Side-chain swaps in a minibinder against a DUF4238 domain-containing protein

This site asks one small protein to cover a broad spread of aromatic and aliphatic side chains while also satisfying an exposed strand edge and neighbouring charges of opposite sign. The target is a DUF4238 domain-containing protein from the Rhizobium/Agrobacterium group, and the binder has 64 residues. All structures and binding outcomes here are computational predictions, not measurements.

Target sequence: MHWGVRLIHQGRQLLTSDRPVRLEFPLRSEKSFLTLPIGPRRLFVAAKSPRGLDQLLHGDPRVLVGRNNRRVVRQARQFVFAADDSERDWVSKHLAKEAQPGFFDFIRGASVKR

Starting binder: MLKRKKLRGGYAYVVNDDDDDIDVDENLAPYFYVKPKEDEKKGELTLEAYFRDGRKVFSITLPL

Predicted structure:
């Protein structure tokens, strides 16, 4: 895969969660790509093809952020994380359905069960 | 209204109220630092993710 970091200069910030990795398409597909929020305005991106990476790096940032935020919220198990409190209502509206399948359940140290 | 906890680096929104006895590490920086590592001989890209305090969160290996 080819990889880079997408900067989000304005508009909505990236949310993340205890299932923060978005993987689209099977890894064998030339369309496959992965995103991972690494800051409120920094998104790690990787794609199978150079064209796929170029679309992630230079495509419409509003679409990218909106789709990424929806996916990480819908696949979250315990927590959704945000840098500020501006998205609380939006998060509330996009939670609470049946958990989406996620490929990676990585945030084992993010909570302590009593 | 959606439950939340204030963290050092932002907010944690609680997804499932049934897990009320679950607490979040308030020192957690929720955004990960990622170190991509390419191994051309194996044809692999390994992504290592860390909390800002240096604890490893996950590692994933992908084909180059």
């Amino acid at each position: 895969m080819h990889w880079g970091v997408r900067l989000i200069h304005q508009g909505r910030q990236l949310l993340t969660s205890d299932r923060p990795v978005r993987l689209e398409f099977p890894l064998r597909s030339e369309k496959s790509f992965l995103t991972l929020p690494i800051g409120p305005r920094r998104l790690f991106v990787a794609a199978k093809s150079p064209r796929g990476l170029d679309q992630l790096l230079h495509g419409d940032p509003r679409v990218l952020v909106g789709r990424n935020n929806r996916r990480v919220v819908r696949q979250a198990r315990q927590f959704v994380f945000a840098a500020d409190d501006s998205e609380r209502d939006w998060v509330s509206k996009h939670l609470a359905k049946e958990a989406q399948p996620g490929f990676f359940d990585f945030i084992r140290g993010a909570s302590v069960k009593r | 209204m959606l439950k939340r906890k204030k963290l050092r680096g932002g907010y944690a929104y609680v997804v499932n109220d049934d897990d009320d006895d679950i607490d979040v590490d308030e020192n957690l920086a929720p955004y990960f630092y990622v170190k991509p590592k390419e191994d051309e001989k194996k044809g692999e890209l390994t992504l290592e993710a860390y909390f800002r305090d240096g604890r490893k969160v996950f590692s994933i290996t992908l084909p180059l």

Each step swaps binder residues in the best design so far, and only swaps from an improving step are carried forward.

Step 1. Glycine 10 to leucine, tyrosine 31 to glutamine and leucine 45 to tyrosine are together predicted to reduce affinity. Binder Tyr31 hydrogen-bonds to the backbone of target Leu14 and lies against target Thr16 and Pro37 through Pro40, of which glutamine keeps only Pro40. Binder residue 45 also shifts from target Trp3 to Met1. Losing the Tyr31 contacts is a plausible cause, though not an isolated one.

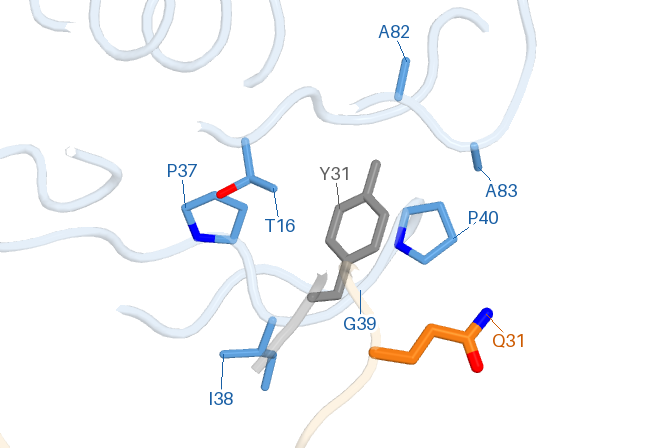
Tyrosine 31 (gray) to glutamine (orange), with target residues including Thr16 and Pro37 through Pro40 in blue. Dashes in these pictures mark polar contacts in a single prediction; the text goes by what most predictions agree on, which may be fewer bonds.

Step 2. After aspartate 19 to alanine, lysine 35 to glutamate and leucine 45 to phenylalanine, the binder shows a large predicted gain in affinity. Ala19 settles against target Gln78 and Phe79, where aspartate has no lasting contact. Phe45 keeps target Trp3 and adds Met1 and Ala46, while Glu35 stays off the interface. Wider nonpolar coverage probably helps, even though binder Tyr31 loses its hydrogen bond. All three swaps are kept.

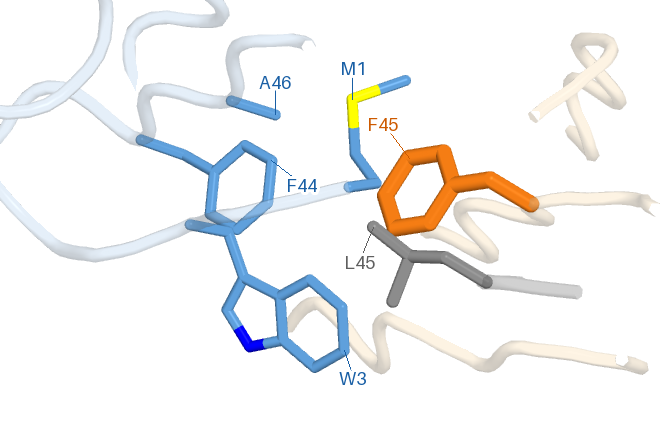
Leucine 45 to phenylalanine, with target Met1, Trp3, Phe44 and Ala46.

Step 3. The binder with glycine 10 to lysine, tyrosine 11 to methionine and leucine 62 to serine is expected to bind far less tightly. Beforehand, Tyr11 pairs its backbone with target Ala82 and rests on Asp84 and Asp85, while Leu62 meets target Leu23 and Leu27. The variant cannot be placed reliably on the target, so its contacts are unknown.

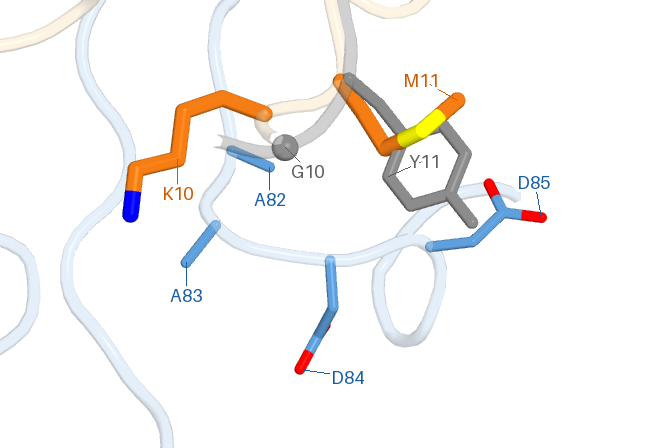
Tyrosine 11 to methionine and glycine 10 to lysine, with target Ala82 through Asp85.

Step 4. Glycine 10 to phenylalanine, tyrosine 31 to lysine and aspartate 53 to tyrosine greatly weaken the modelled association. Phe10 reaches target Phe81, but Lys31 gives up target Ile38 and Gly39, and Tyr53 finds no partner. A flexible, charged chain seems a poor replacement for the ring at position 31.

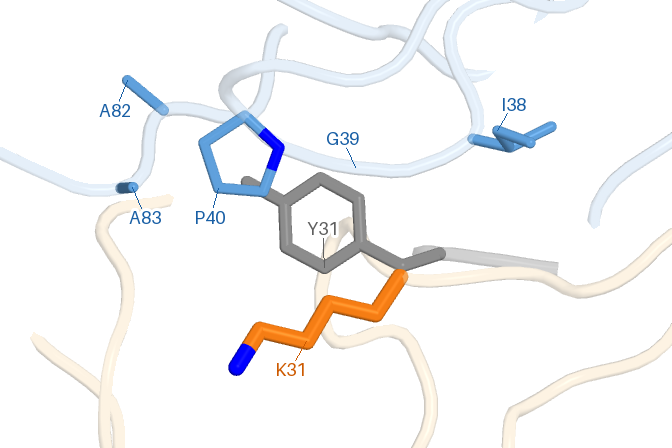
Tyrosine 31 to lysine, with target Ile38, Gly39 and Pro40.

Step 5. Arginine 4 to tyrosine is computed to be affinity-reducing. Arg4, on the binder's first strand, forms a salt bridge with target Asp85 despite the like charge of target Arg88 nearby. Tyrosine touches only Arg88, and binder Tyr13 loses its own hydrogen bond to Asp85. Engaging that carboxylate appears worth the repulsion.

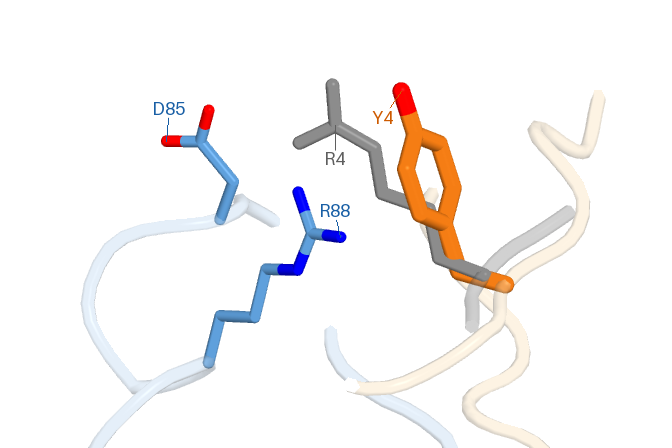
Arginine 4 to tyrosine, with target Asp85 and Arg88.

Step 6. After alanine 29 to aspartate, predicted affinity rises above that of the best design so far. Neither side chain at this loop position makes lasting contact with the target. However, binder Tyr31 regains its hydrogen bond to target Leu14 and its packing against Thr16 and Pro37, suggesting an indirect effect on loop shape. The swap is kept.

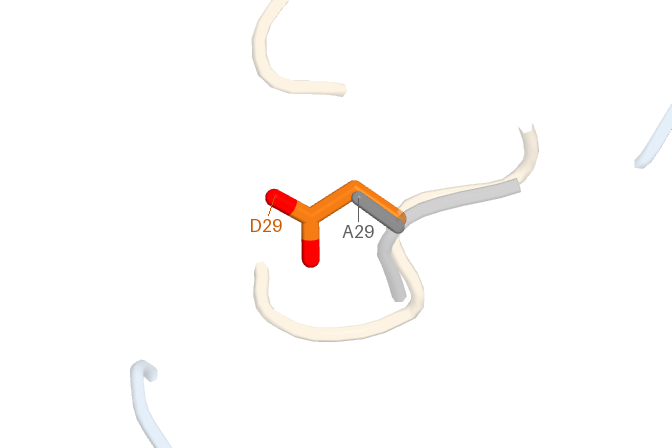
Alanine 29 to aspartate, with no target residue near enough to draw.

Step 7. With isoleucine 22 to tyrosine, proline 30 to aspartate and leucine 64 to tyrosine, the binder is expected to hold the target far more weakly. Residue 22 loses target Phe79, and residue 30 trades packing on target Thr16 and Phe81 for a backbone hydrogen bond to Arg42. Tyr64 adds target Lys48, but the new contacts apparently cannot repay the lost aromatic coverage.

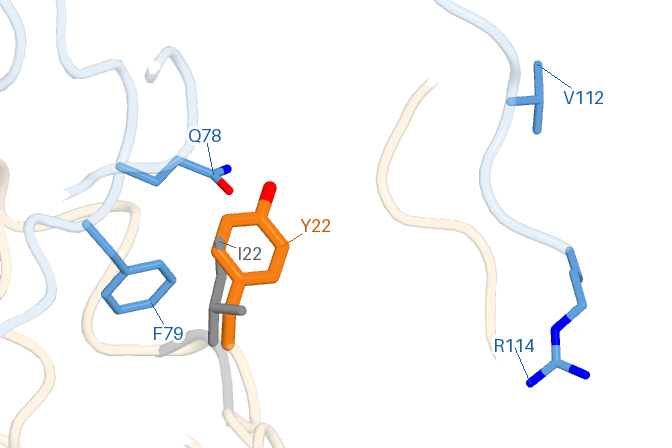
Isoleucine 22 to tyrosine, with target Gln78 and Phe79.

Step 8. Arginine 4 to glutamate sharply weakens the predicted association. The salt bridge switches from target Asp85 to Arg88, but two hydrogen bonds disappear: binder Tyr13 to Asp85, and the backbone of binder Leu2 to Arg88. The two charge pairings are evidently not interchangeable, perhaps because only one supports the surrounding bonds.

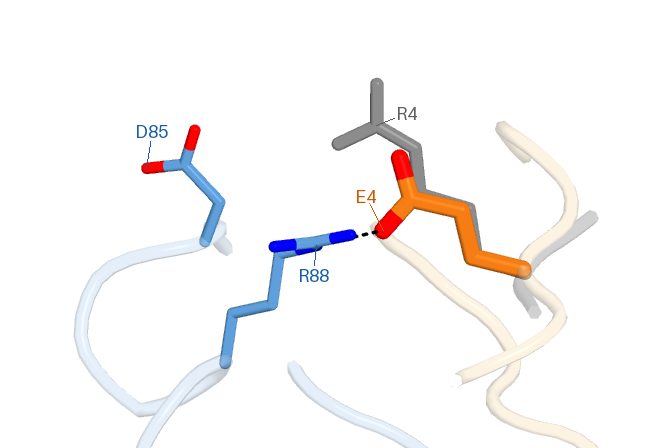
Arginine 4 to glutamate, with target Asp85 and Arg88.

Step 9. Alanine 19 to aspartate, proline 30 to alanine and tyrosine 31 to phenylalanine are predicted to be strongly affinity-reducing. Asp19 leaves target Gln78 and Phe79, and Ala30 loses target Thr16. Phe31 preserves the ring packing but has no hydroxyl to offer target Leu14. Any of these losses could contribute.

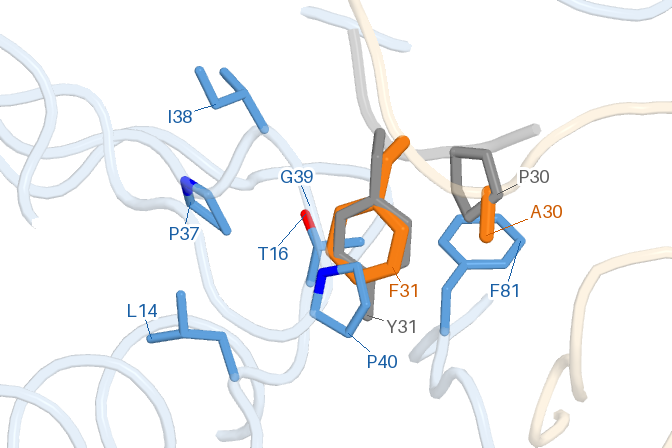
Tyrosine 31 to phenylalanine and proline 30 to alanine, with target Leu14, Thr16, Pro37 through Pro40, and Phe81.

Step 10. After arginine 8 to lysine, aspartate 53 to asparagine and arginine 55 to glutamate, computed affinity is about level, and the swaps are not kept. Loop positions 8 and 53 lack a steady partner before and after. The hydrogen bond from Arg55 to the backbone of target Gly109 is lost and appears dispensable.

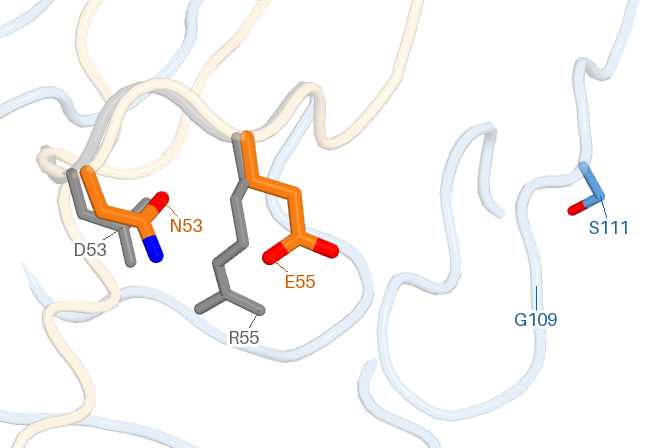
Arginine 55 to glutamate and aspartate 53 to asparagine, with target Gly109 and Ser111.

Step 11. The binder with valine 14 to proline, phenylalanine 32 to proline and phenylalanine 51 to aspartate is expected to bind about as tightly as the best design so far, which stands. Pro14 retains target Phe79. Positions 32 and 51 both release target Phe106, but binder Phe58 picks it up along with target Pro20, which may compensate.

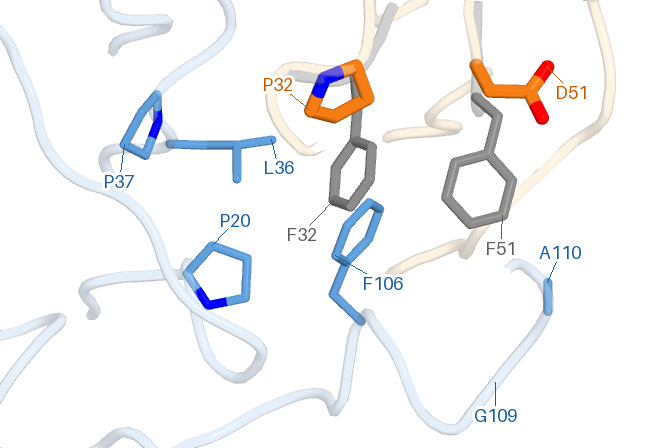
Phenylalanine 32 to proline and phenylalanine 51 to aspartate, with target Pro20, Leu36 and Phe106.

Step 12. Valine 24 to isoleucine, leucine 28 to methionine and phenylalanine 32 to leucine strengthen the modelled association. Loop residues 24 and 28 still meet target Phe79 and Phe81, respectively. Leu32 only grazes the surface, whereas Phe32 rests on target Leu36 and Phe106, and binder Val34 now takes up Leu36. The contacts do not clearly explain the gain. All three swaps are kept.

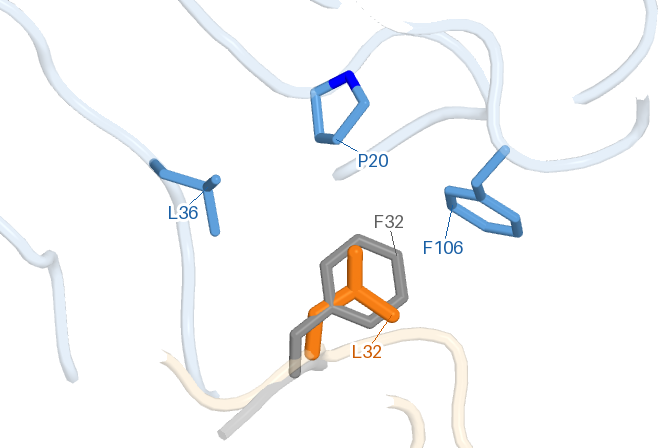
Phenylalanine 32 to leucine, with target Pro20, Leu36 and Phe106.

Step 13. Arginine 4 to threonine, tyrosine 33 to phenylalanine and glutamate 38 to glycine are computed to reduce affinity greatly. Target Asp85 again loses both its salt bridge and its hydrogen bond from binder Tyr13. Gly38 forfeits a hydrogen bond to target Met1 and most contact with Trp3. Position 33 is peripheral either way, so the other two swaps are likelier causes.

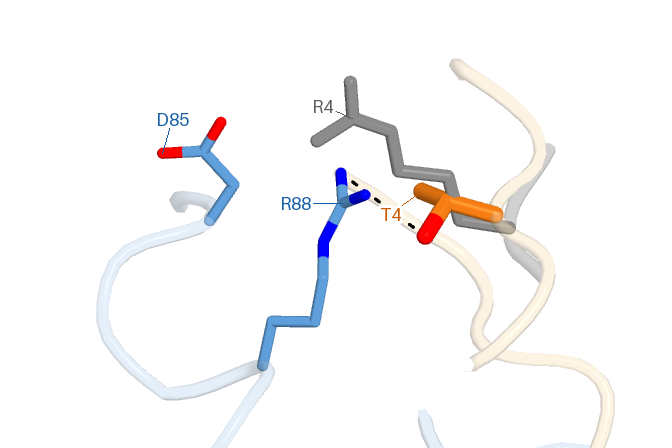
Arginine 4 to threonine, with target Asp85 and Arg88.

Step 14. After alanine 19 to leucine, proline 30 to aspartate and phenylalanine 45 to leucine, the binder shows a large predicted loss in affinity. Leu19 moves from target Phe79 toward Arg77, Asp30 loses target Thr16, and Leu45 keeps target Trp3 but not Met1. Thinner packing and a carboxylate against target Phe81 may outweigh the hydrogen bonds gained.

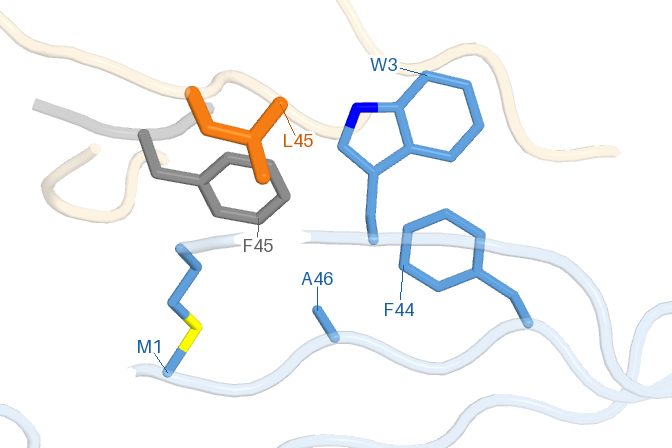
Phenylalanine 45 to leucine, with target Met1, Trp3, Phe44 and Ala46.

Step 15. With alanine 12 to isoleucine, the binder is expected to bind less tightly. Ala12, on the strand that pairs with the target, touches target Phe81, and isoleucine reaches Phe79 as well. Added contact does not explain a loss, though a branched side chain may crowd these closely paired strands.

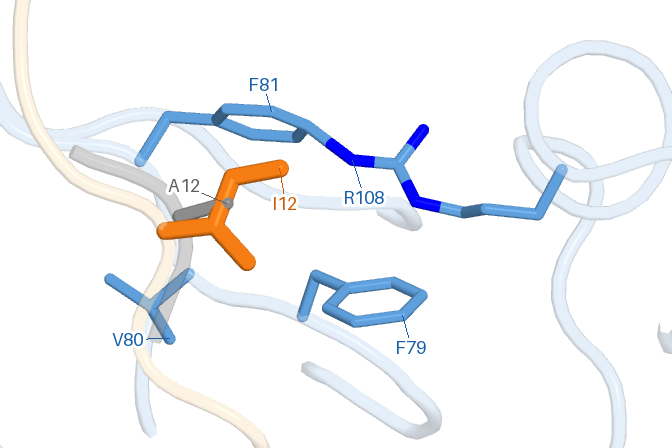
Alanine 12 to isoleucine, with target Phe79, Val80 and Phe81.

Step 16. Lysine 5 to arginine, alanine 12 to arginine and proline 63 to glutamate greatly weaken the predicted association. Arg5 loses a marginal contact, while Arg12 brings bulk and charge against target Phe79 and Phe81, probably at a cost in desolvation. Glu63 loosens from target Leu27 and loses the backbone hydrogen bond to target Lys48, which may also matter.

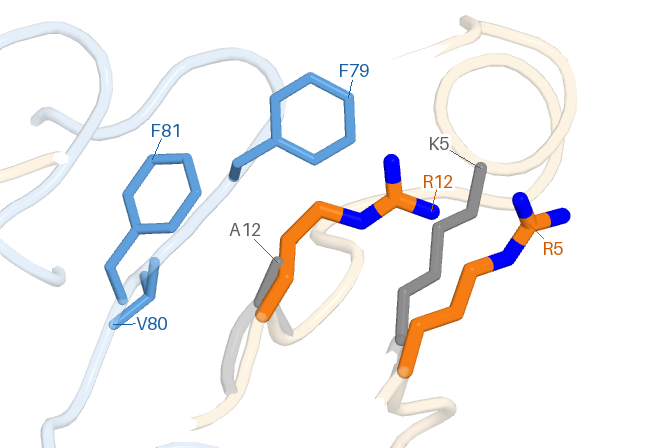
Alanine 12 to arginine and lysine 5 to arginine, with target Phe79, Val80 and Phe81.

Step 17. Isoleucine 24 to valine, arginine 52 to glycine and lysine 56 to phenylalanine are predicted to be roughly affinity-neutral and are not kept. Either side chain at position 24 reaches target Phe79, and position 56 stays clear of the interface. The lost hydrogen bond from Arg52 to the backbone of target Ile38 seems to matter little.

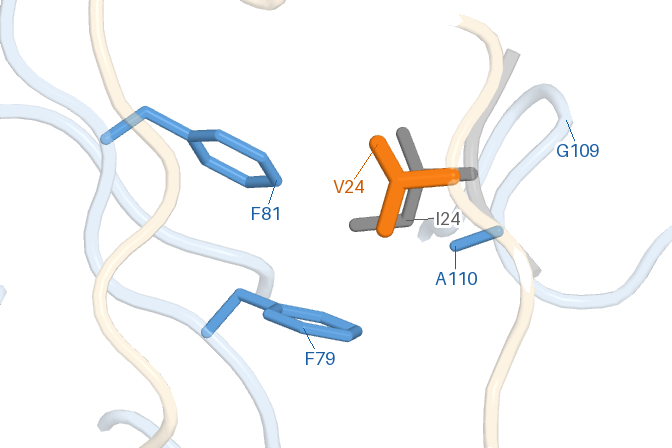
Isoleucine 24 to valine, with target Phe79 and Phe81.

Step 18. After tyrosine 31 to phenylalanine, leucine 32 to phenylalanine and leucine 64 to glutamate, predicted affinity falls. Phe31 again packs like tyrosine without bonding to target Leu14. Phe32 engages target Phe106 as binder Val34 leaves target Leu36, and Glu64 exchanges packing on target Met1 for a hydrogen bond. The missing hydroxyl is a recurring suspect but is never tested alone.

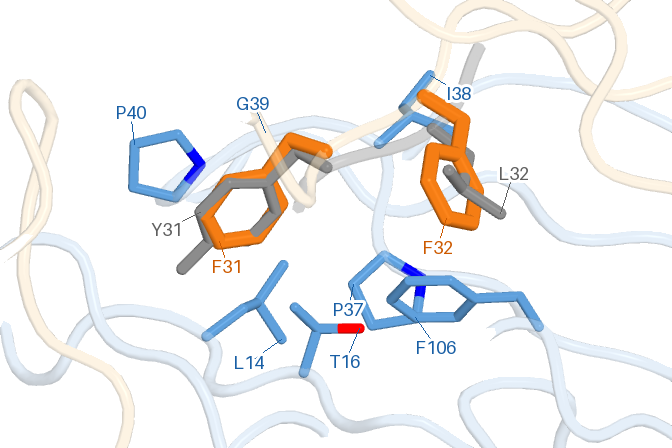
Tyrosine 31 to phenylalanine and leucine 32 to phenylalanine, with target Leu14, Thr16, Pro37 through Pro40, and Phe106.

The best design overall comes from step 12 and is predicted to bind far better than the start, with a confidently modelled interface. It carries Ala19, Ile24, Met28, Asp29, Leu32, Glu35 and Phe45.

Final binder: MLKRKKLRGGYAYVVNDDADDIDIDENMDPYLYVEPKEDEKKGEFTLEAYFRDGRKVFSITLPL

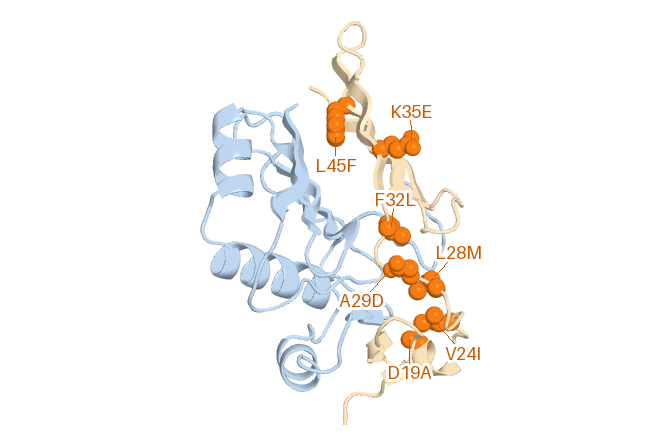
The final complex, with the target pale blue, the binder pale orange and side chains that differ from the start as orange spheres.

The predictions favor a binder whose residues 11, 13 and 15 pair through their backbones with target Ala82, Val80 and Gln78, and whose Arg4 and Tyr13 both engage target Asp85. Around target Phe79 and Phe81 they favor nonpolar binder side chains of fitting size: alanine at 12 and 19, proline at 30, and medium hydrophobic residues at 22, 24 and 28. Tyrosine at binder position 31 supplies both a ring and a hydroxyl, apparently aided by aspartate at 29, while phenylalanine at 45 covers target Met1 and Trp3. Only the preferences at 4, 12 and 29 rest on single swaps, and the rest are inferred from combinations.

The predictions disfavor replacing binder Arg4, even with an acid that pairs with target Arg88, as well as enlarging Ala12 or placing charge at binder positions 19, 30 or 31. Binder loop positions 8, 51, 52, 55 and 56 appear more forgiving, and position 32 need not be aromatic.